# Designing an antibody against a HicB-like antitoxin

The target is a HicB-like antitoxin domain-containing protein from Enterocloster bolteae.

Target sequence: MTFTYPAVFTPHKNDKGYHVTFPDLQCCEADGPDLEDAVEHAREAAYNWLYLEIEEKTFEFPPQTHMEDIRLEEGEFLKHIMVTVKLLPDND

Starting antibody Fv, numbered sequentially along each chain: VH: QVQLKESGPGLVAPSQSLSITCTVSGFSLRSYQVHWVRQPPGKGLEWLGVIWPVGYTKYNSALMSRVSISKDNSKSQVFLKMKSLQTDDTAMYYCARILHGRRRGAGTLYYWGQGTSVTVSS VL: QAVVTQESALTTSPGETVTLTCRSSTGAVTSRRSANWVQEKPDHLFTGLIGGTLNRIPGVPARFSGSLIGDKAALTITGAQTEDEAIYFCALRYLSHWVFGGGTKLTVL

Folding the sequences together gives this model.
């Protein structure tokens, strides 16, 4: 299954890195020393978050918040993060 | 059931290095970040750093020259290493994990190990 | 360098309402800079009480509440009990970094 969620990128104060949060995925977060790493770490964080929801057998995935409804602080920006989660019974 | 347990040397001489192991159970280190915190005797808590599932680390800026965190996912172990210990590094050392998901208070350091005592004695 | 400031000690009596405060030297408590409250009892028994500034963690007694008073976080105990005698740490969480206050020792007569 493929999921897409908006992610908020917050620049680090003292380097070129970013912290990443997901408005729709409570406590899903990532960090990286540059934008490319932050995006990859964010994709992996979202994957893990969604995988844990599948492991708990809830299967209730949050809807996406429209980007226009997401409040940003100074210096922040949005990117859509797409992840593919494989629904495999062999992870048992 | 989520559990964390620290194991360390107890007594360390000044200028030597410290290694503490956090052994976790009930969750995967591939899915959760782990934090290290210490408490000097009779004093408050000090955050030391974090390791993310991908292996990325961040540290308390006041200590980052002396602290490193690593892990072995297959052994369910997180390692704290500190070099150049002094007597003011004497503390209880804890590993902790966040509360996950849609629960109220998620993201807080909810799961704590019992702590391990480290004494740096001249 | 962020510093989190708490009262060093407070005294209350059973049945009274007491409020502990938490202030940052370098940033207001906001949606990005959340306050978390942790209780320490003897021997190093840590219990989380409040996360995300306002949210009582499941299983925590209803007498504990988190609030925002101006740019400071507050922990209120409504009807304090003798077992609430403990040290209370405020921790500011910002982007997975944590800064702890010095703790408030609460004495309940």
């Amino acid at each position: 299954m493929t999921f897409t969620y908006p992610a908020v990128f917050t620049p680090h104060k003292n380097d070129k890195g970013y912290h990443v949060t997901f408005p729709d995925l409570q406590c899903c977060e990532a960090d990286g020393p540059d934008l490319e790493d932050a995006v990859e770490h964010a994709r992996e964080a979202a994957y893990n978050w969604l995988y844990l929801e599948i492991e708990e057998k809830t299967f209730e995935f949050p809807p996406q918040t429209h980007m226009e409804d997401i409040r940003l602080e100074e210096g922040e920006f949005l990117k859509h993060i797409m992840v593919t989660v494989k629904l495999l019974p062999d992870n048992d | 059931q989520v559990q964390l347990k620290e194991s360390g040397p107890g007594l360390v001489a000044p200028s030597q290095s410290l290694s503490i192991t956090c052994t976790v159970s009930g969750f995967s280190l591939r899915s959760y970040q782990v934090h290290w915190v210490r408490q000097p005797p009779g004093k408050g808590l000090e955050w030391l750093g974090v390791i993310w599932p991908v292996g990325y680390t961040k540290y308390n800026s006041a200590l980052m020259s002396r602290v490193s965190i690593s892990k072995d996912n297959s052994k369910s172990q997180v390692f704290l290493k500190m070099k150049s210990l002094q007597t003011d590094d004497t503390a209880m050392y804890y590993c902790a994990r966040i509360l996950h998901g849609r629960r109220r208070g998620a993201g807080t350091l909810y799961y704590w190990g019992q702590g391990t005592s480290v004494t740096v004695s001249s | 360098q962020a510093v989190v400031t708490q009262e060093s000690a407070l005294t209350t009596s059973p049945g009274e309402t007491v409020t502990l405060t938490c202030r940052s030297s370098t940033g207001a408590v906001t949606s990005r800079r959340s306050a978390n409250w942790v209780q320490e009892k003897p021997d190093h028994l840590f219990t989380g009480l409040i996360g995300g500034t306002l949210n009582r963690i499941p299983g925590v007694p209803a007498r504990f509440s988190g609030s925002l008073i101006g740019d400071k976080a507050a922990l209120t105990i409504t009807g304090a009990q003798t077992e609430d005698e403990a040290i209370y740490f405020c921790a500011l969480r910002y982007l997975s970094h944590w800064v702890f206050g010095g703790g408030t020792k609460l004495t309940v007569l």

All structures and binding outcomes here are computational estimates, and none has been measured.

1. What does mutating VH arginine 102 to proline do? This CDR-H3 residue only grazes the target's Gln26, Trp49 and Glu53. Prediction: the modelled interface deteriorates relative to the starting design, and no reliable pose emerges. Proline may restrict a backbone that needs to bend.

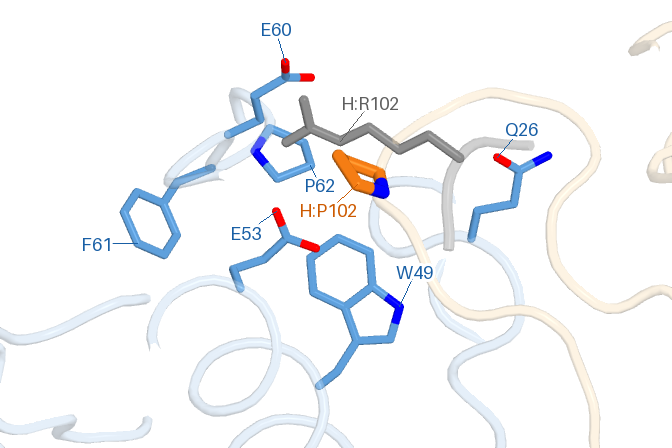
VH arginine 102 to proline near target Gln26, Trp49 and Glu53, with the old side chain gray, the new one orange and target residues blue. Here and below, any dashes link polar atoms that lie close in one sampled model; some don't hold up in repeat predictions, and the text doesn't count them.

2. How about VH tyrosine 56 to arginine? In CDR-H2, the tyrosine hydrogen-bonds to target Asp31 and rests against Asp31, Gly32, Pro33 and His41. Prediction: the modelled interface improves, making this the best design so far. The pose shifts, and arginine hydrogen-bonds to His41 and forms a salt bridge with Glu44 on the target's helix. VH Ser31, Tyr32 and Gln33 also gain hydrogen bonds, so the benefit may extend beyond the new charge pair.

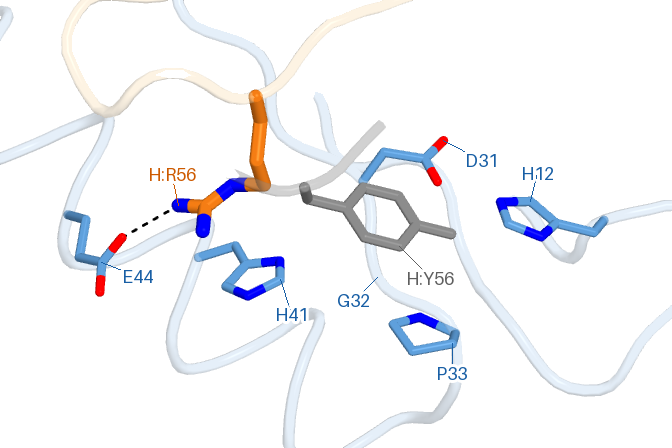
VH tyrosine 56 to arginine, with target Asp31, His41 and Glu44.

3. What happens with VH glycine 101 to proline? This CDR-H3 glycine brushes target Gln26, Trp49 and Glu53. Prediction: binding is expected to weaken sharply, with no dependable pose. Glycine probably allows a loop shape that proline cannot adopt.

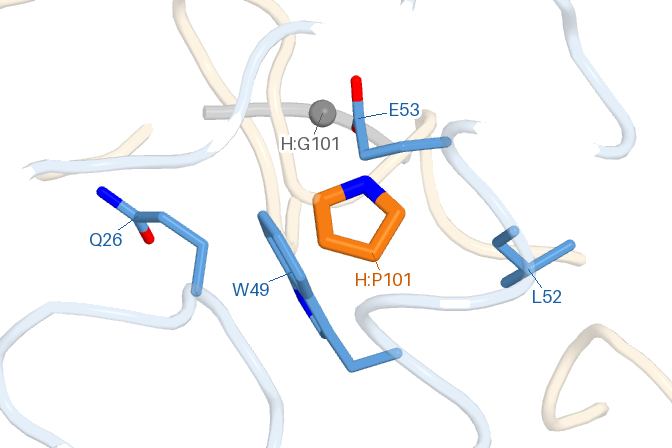
VH glycine 101 to proline, overlaid on the earlier pose near target Trp49 and Glu53.

4. What comes of combining VH proline 53 to isoleucine, valine 54 to glutamine and histidine 100 to serine with VL leucine 95 to lysine? On the target's helix, the proline touches Asn48, the valine grazes Glu44, and the histidine packs against Trp49 and Leu52 while hydrogen-bonding to Glu53 and the Trp49 backbone. The leucine lies against target Thr10 and His19. Prediction: the modelled interface deteriorates badly, leaving the pose uncertain. Lost packing is plausible, but no single mutation can be blamed.

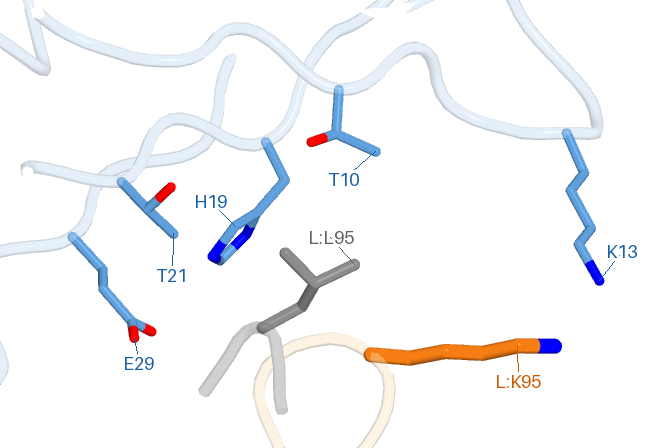
VL leucine 95 to lysine, overlaid on the earlier pose near target Thr10 and His19.

5. What if VH arginine 56 to tyrosine joins VL arginine 33 to asparagine, arginine 93 to tyrosine and serine 96 to alanine? The arginines form salt bridges with target Glu44, Glu73 and Glu29, respectively, and the serine hydrogen-bonds to target His19 and Glu29. Prediction: the variant is expected to bind much more weakly and has no convincing pose. Removing three charge pairs and a hydroxyl together may cost too much on this acidic surface.

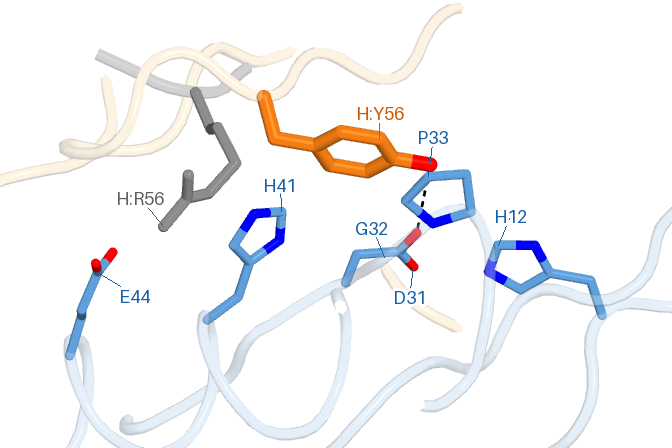
VH arginine 56 to tyrosine, with target Asp31, His41 and Glu44.

6. Does VL arginine 32 to lysine matter? This CDR-L1 arginine pairs with Glu76 in a target loop. Prediction: the mutation should weaken binding. Lysine keeps the salt bridge and adds a hydrogen bond to target Thr10, but VL Tyr94 loses its bond to target Glu73, VL Leu95 leaves Thr10, and VH Gln33 loses its bond to the target's Cys27 backbone. Keeping the charge apparently does not preserve the surrounding fit.

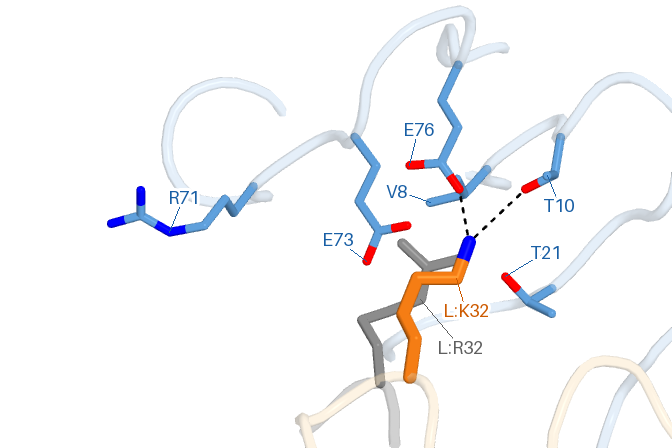
VL arginine 32 to lysine, with target Thr10, Glu73 and Glu76.

7. How do VH tyrosine 32 to methionine and arginine 102 to glutamate fare alongside VL arginine 32 to aspartate and arginine 93 to lysine? The VH pair touches target Leu52, Glu56 and Pro62, while the VL arginines pair with target Glu76 and Glu29. Prediction: the modelled interface deteriorates severely, and no pose is trustworthy. Placing two acidic side chains near an acidic target probably contributes, though neither is tested alone.

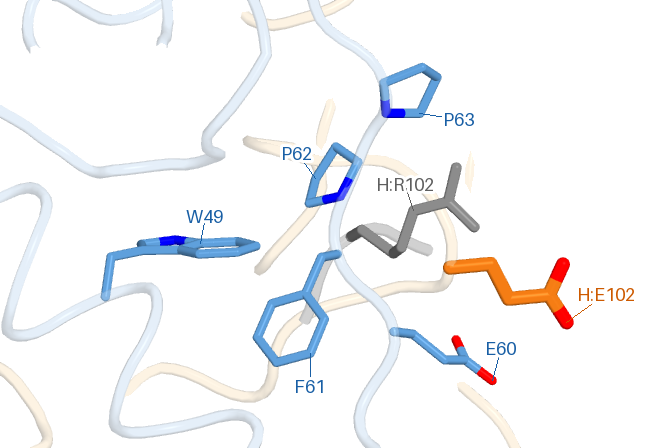
VH arginine 102 to glutamate, overlaid on the earlier pose near target Glu60 and Pro62.

8. What does VH proline 53 to isoleucine do by itself? This CDR-H2 proline sits against target Asn48. Prediction: binding is expected to weaken greatly, and the pose becomes unreliable. Proline may help shape the loop in this particular sequence.

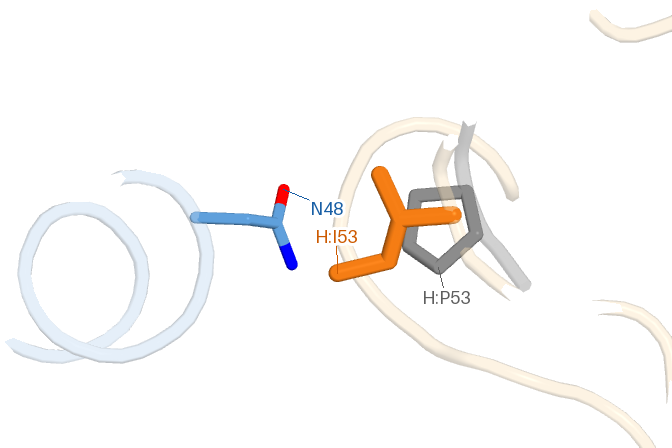
VH proline 53 to isoleucine, overlaid on the earlier pose near target Asn48.

9. And VH alanine 106 to glycine? Its methyl group, in CDR-H3, meets Gln26 in a target loop. Prediction: the modelled interface deteriorates steeply, with no clear pose. Glycine removes that methyl and may also loosen the CDR.

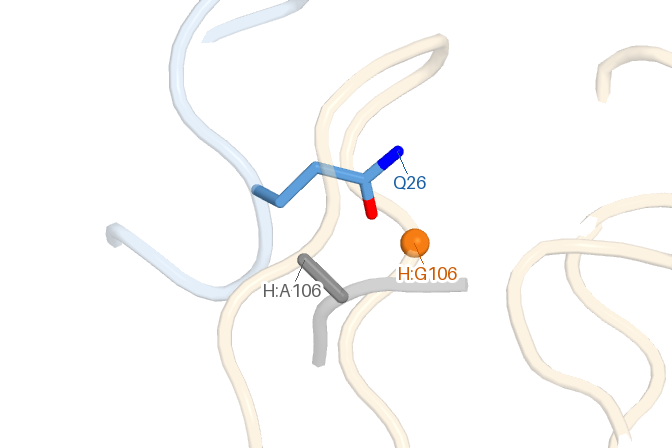
VH alanine 106 to glycine, overlaid on the earlier pose near target Gln26.

10. What follows from VL serine 96 to histidine? This CDR-L3 serine hydrogen-bonds to His19 and Glu29 on the target's strands, reaching Glu29 through its backbone too. Prediction: much weaker binding is expected, without a credible pose. A ring is probably too bulky where a small hydroxyl fits.

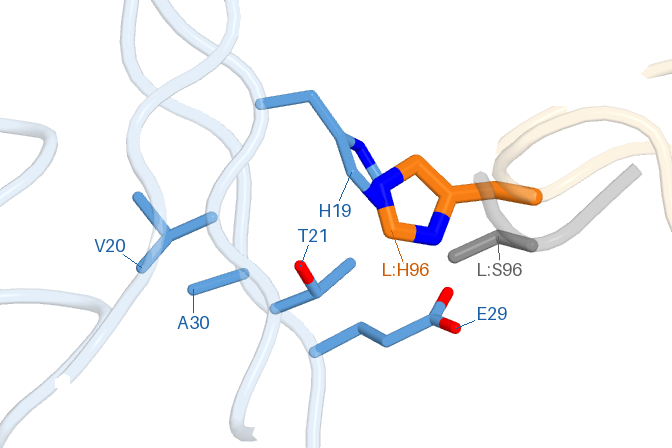
VL serine 96 to histidine, overlaid on the earlier pose near target His19 and Glu29.

11. What about VH tryptophan 52 to phenylalanine, proline 53 to isoleucine and arginine 56 to tyrosine, plus VL arginine 93 to tyrosine? The tryptophan skims target Glu29, the proline touches Asn48, and the arginines pair with Glu44 and Glu29, respectively. Prediction: the combination should strengthen binding, and it becomes the best design so far. VH Phe52 packs against target His19, Glu29, Ala30 and Asp31, VH Ile53 keeps the Asn48 contact, and VH Tyr56 again covers Asp31 to Pro33 and His41. VL Tyr93 hydrogen-bonds to Glu29. The three hydrogen bonds that CDR-H1 gained in variant 2 disappear, while VH Ser31 gains one to target Asn48. Three of these mutations appeared in unfavorable variants, so context seems to matter. Phenylalanine may let its neighbors fit, but its contribution is not isolated.

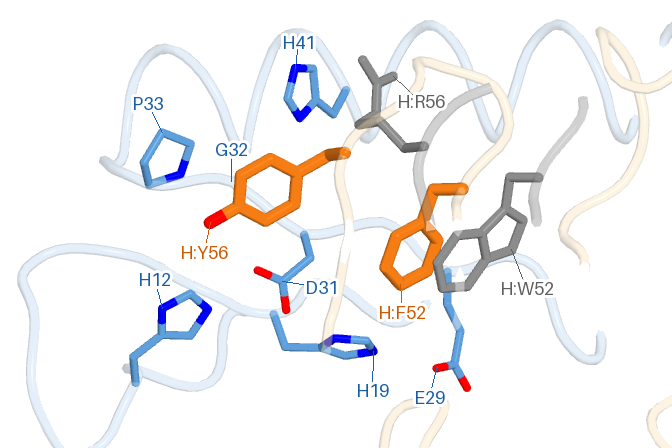
VH arginine 56 to tyrosine and tryptophan 52 to phenylalanine, with target His19, Glu29, Asp31 and His41.

12. What is the effect of VH isoleucine 53 to phenylalanine, valine 54 to glutamine and alanine 106 to serine, with VL tyrosine 94 to lysine? The VH residues touch target Asn48, His41 and Glu44, and Gln26, respectively, while the tyrosine hydrogen-bonds to target Glu73. Prediction: the modelled interface deteriorates markedly. Glutamine adds hydrogen bonds and lysine a salt bridge, yet serine scarcely reaches Gln26 and VH Phe52 loses target His19, Ala30 and Asp31. The lost packing may outweigh the polar gains.

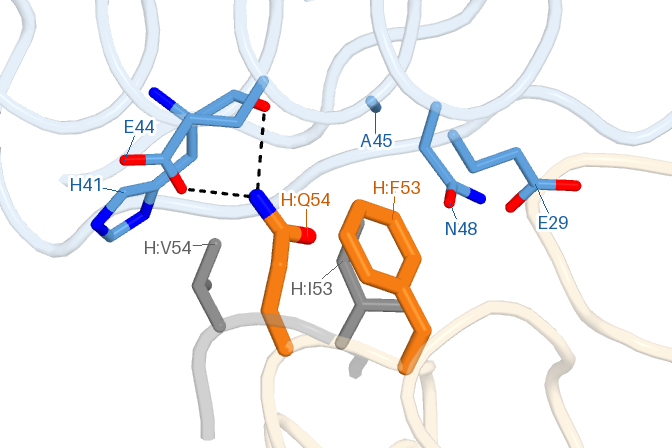
VH valine 54 to glutamine and isoleucine 53 to phenylalanine, with target His41, Glu44, Ala45 and Asn48.

13. How does VH glycine 101 to proline behave in the current sequence? The glycine still only brushes target Gln26, Trp49 and Glu53. Prediction: again, binding should weaken sharply. Proline packs against target Trp49 and Leu52, but VH Ser31 loses its hold on Asn48 and Leu52. A stiffer CDR-H3 may displace the neighboring loop.

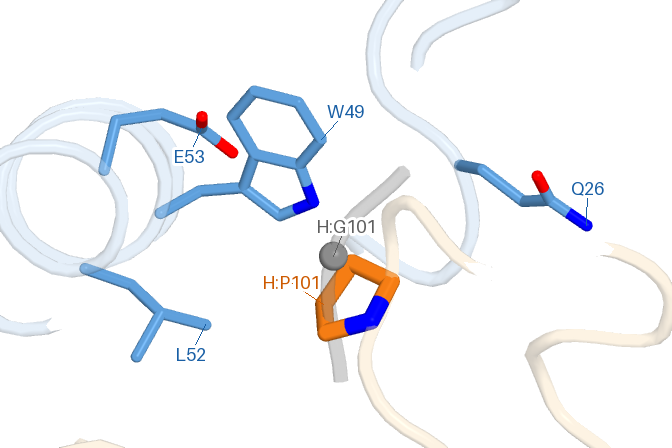
VH glycine 101 to proline, with target Trp49 and Leu52.

14. What does VL tyrosine 93 to glutamate change? This CDR-L3 tyrosine packs against target Glu29 and hydrogen-bonds to it. Prediction: the modelled interface deteriorates drastically. Two negative charges now sit close together and probably repel, whereas arginine and tyrosine can both donate hydrogen bonds to Glu29. VH Ser31 also loses its bonds to target Asn48.

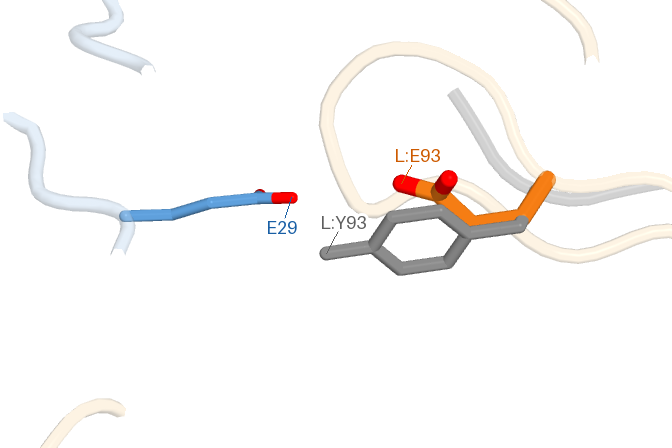
VL tyrosine 93 to glutamate, with target Glu29.

15. How does VH alanine 106 to glycine fare in this background? The alanine still rests against target Gln26. Prediction: weaker binding is expected. Glycine makes only faint contact with target Gln26 and Cys27, and VH Phe52 slips off target Ala30. As in variant 9, the methyl seems useful.

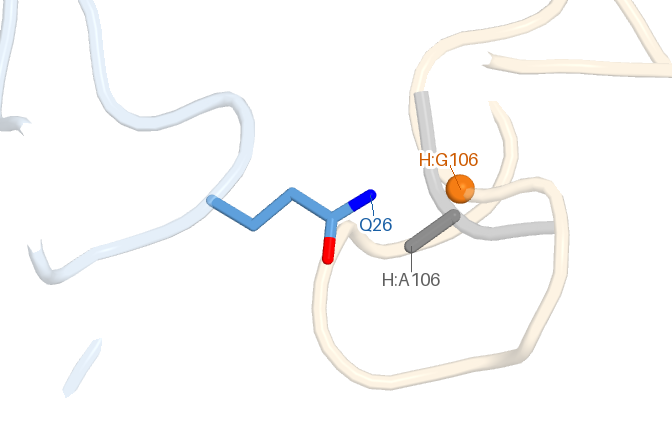
VH alanine 106 to glycine, with target Gln26.

16. What happens with VH arginine 104 to glycine? This CDR-H3 arginine has no lasting contact with the target. Prediction: the modelled interface deteriorates heavily, and the pose is uncertain. Contacts do not explain this, though loop shape or long-range attraction to the acidic target might.

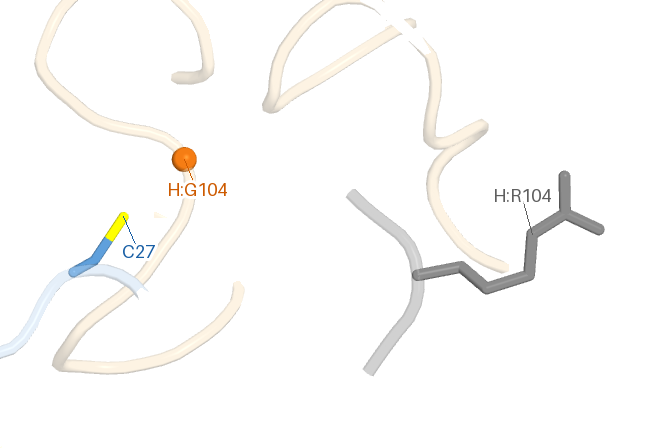
VH arginine 104 to glycine, overlaid on the earlier pose near target Cys27.

17. What about VH glutamine 33 to asparagine? This CDR-H1 residue just reaches target Glu29. Prediction: the modelled interface improves, and the mutation is kept. The shorter side chain makes no steady target contact, and VH Phe52 loses its contact with target His19, so the contacts offer no explanation for the gain.

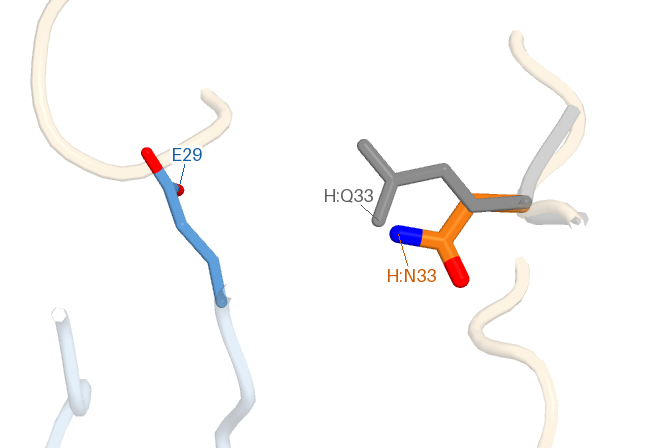
VH glutamine 33 to asparagine, with target Glu29.

Variant 17 is the best overall, with a confidently modelled interface and much stronger predicted binding than the start. It carries VH Asn33, Phe52 and Ile53 and VL Tyr93, with VH position 56 back at tyrosine.

Final sequence: VH: QVQLKESGPGLVAPSQSLSITCTVSGFSLRSYNVHWVRQPPGKGLEWLGVIFIVGYTKYNSALMSRVSISKDNSKSQVFLKMKSLQTDDTAMYYCARILHGRRRGAGTLYYWGQGTSVTVSS VL: QAVVTQESALTTSPGETVTLTCRSSTGAVTSRRSANWVQEKPDHLFTGLIGGTLNRIPGVPARFSGSLIGDKAALTITGAQTEDEAIYFCALYYLSHWVFGGGTKLTVL

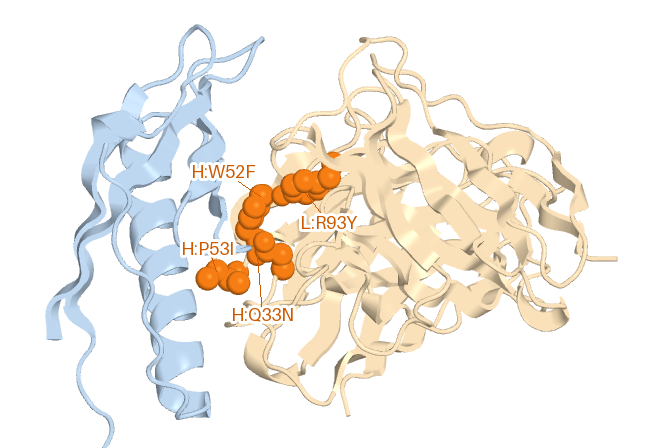
The final complex, with the target pale blue, the binder pale orange and side chains that differ from the start as orange spheres.

So what does this target want? Along its strands, the predictions favor aromatic packing from VH Phe52 and Tyr56 around target Ala30 to Pro33, with VH Lys58 pairing with Asp31 and VL Leu95 against Thr10 and His19. Target Glu29 suits hydrogen-bond donors, here VL Tyr93 and the small VL Ser96. Its acidic Glu73 and Glu76 suit VL Arg32 and Arg33.

On the target's helix, the favored design sets nonpolar VH Ile53 and Val54 against Asn48, His41 and Glu44, although isoleucine is favorable only in combination. VH Ser31 hydrogen-bonds to Asn48, VH Tyr32 covers Leu52, and VH His100 and Arg102 meet Trp49, with the arginine also reaching the target's Glu60 to Pro62 loop.

The predictions also favor keeping VH Gly101, Arg104 and Ala106, and the shorter asparagine at VH 33. They argue against proline at VH 101 or 102, histidine at VL 96, lysine at VL 32 and acidic side chains facing the target's glutamates.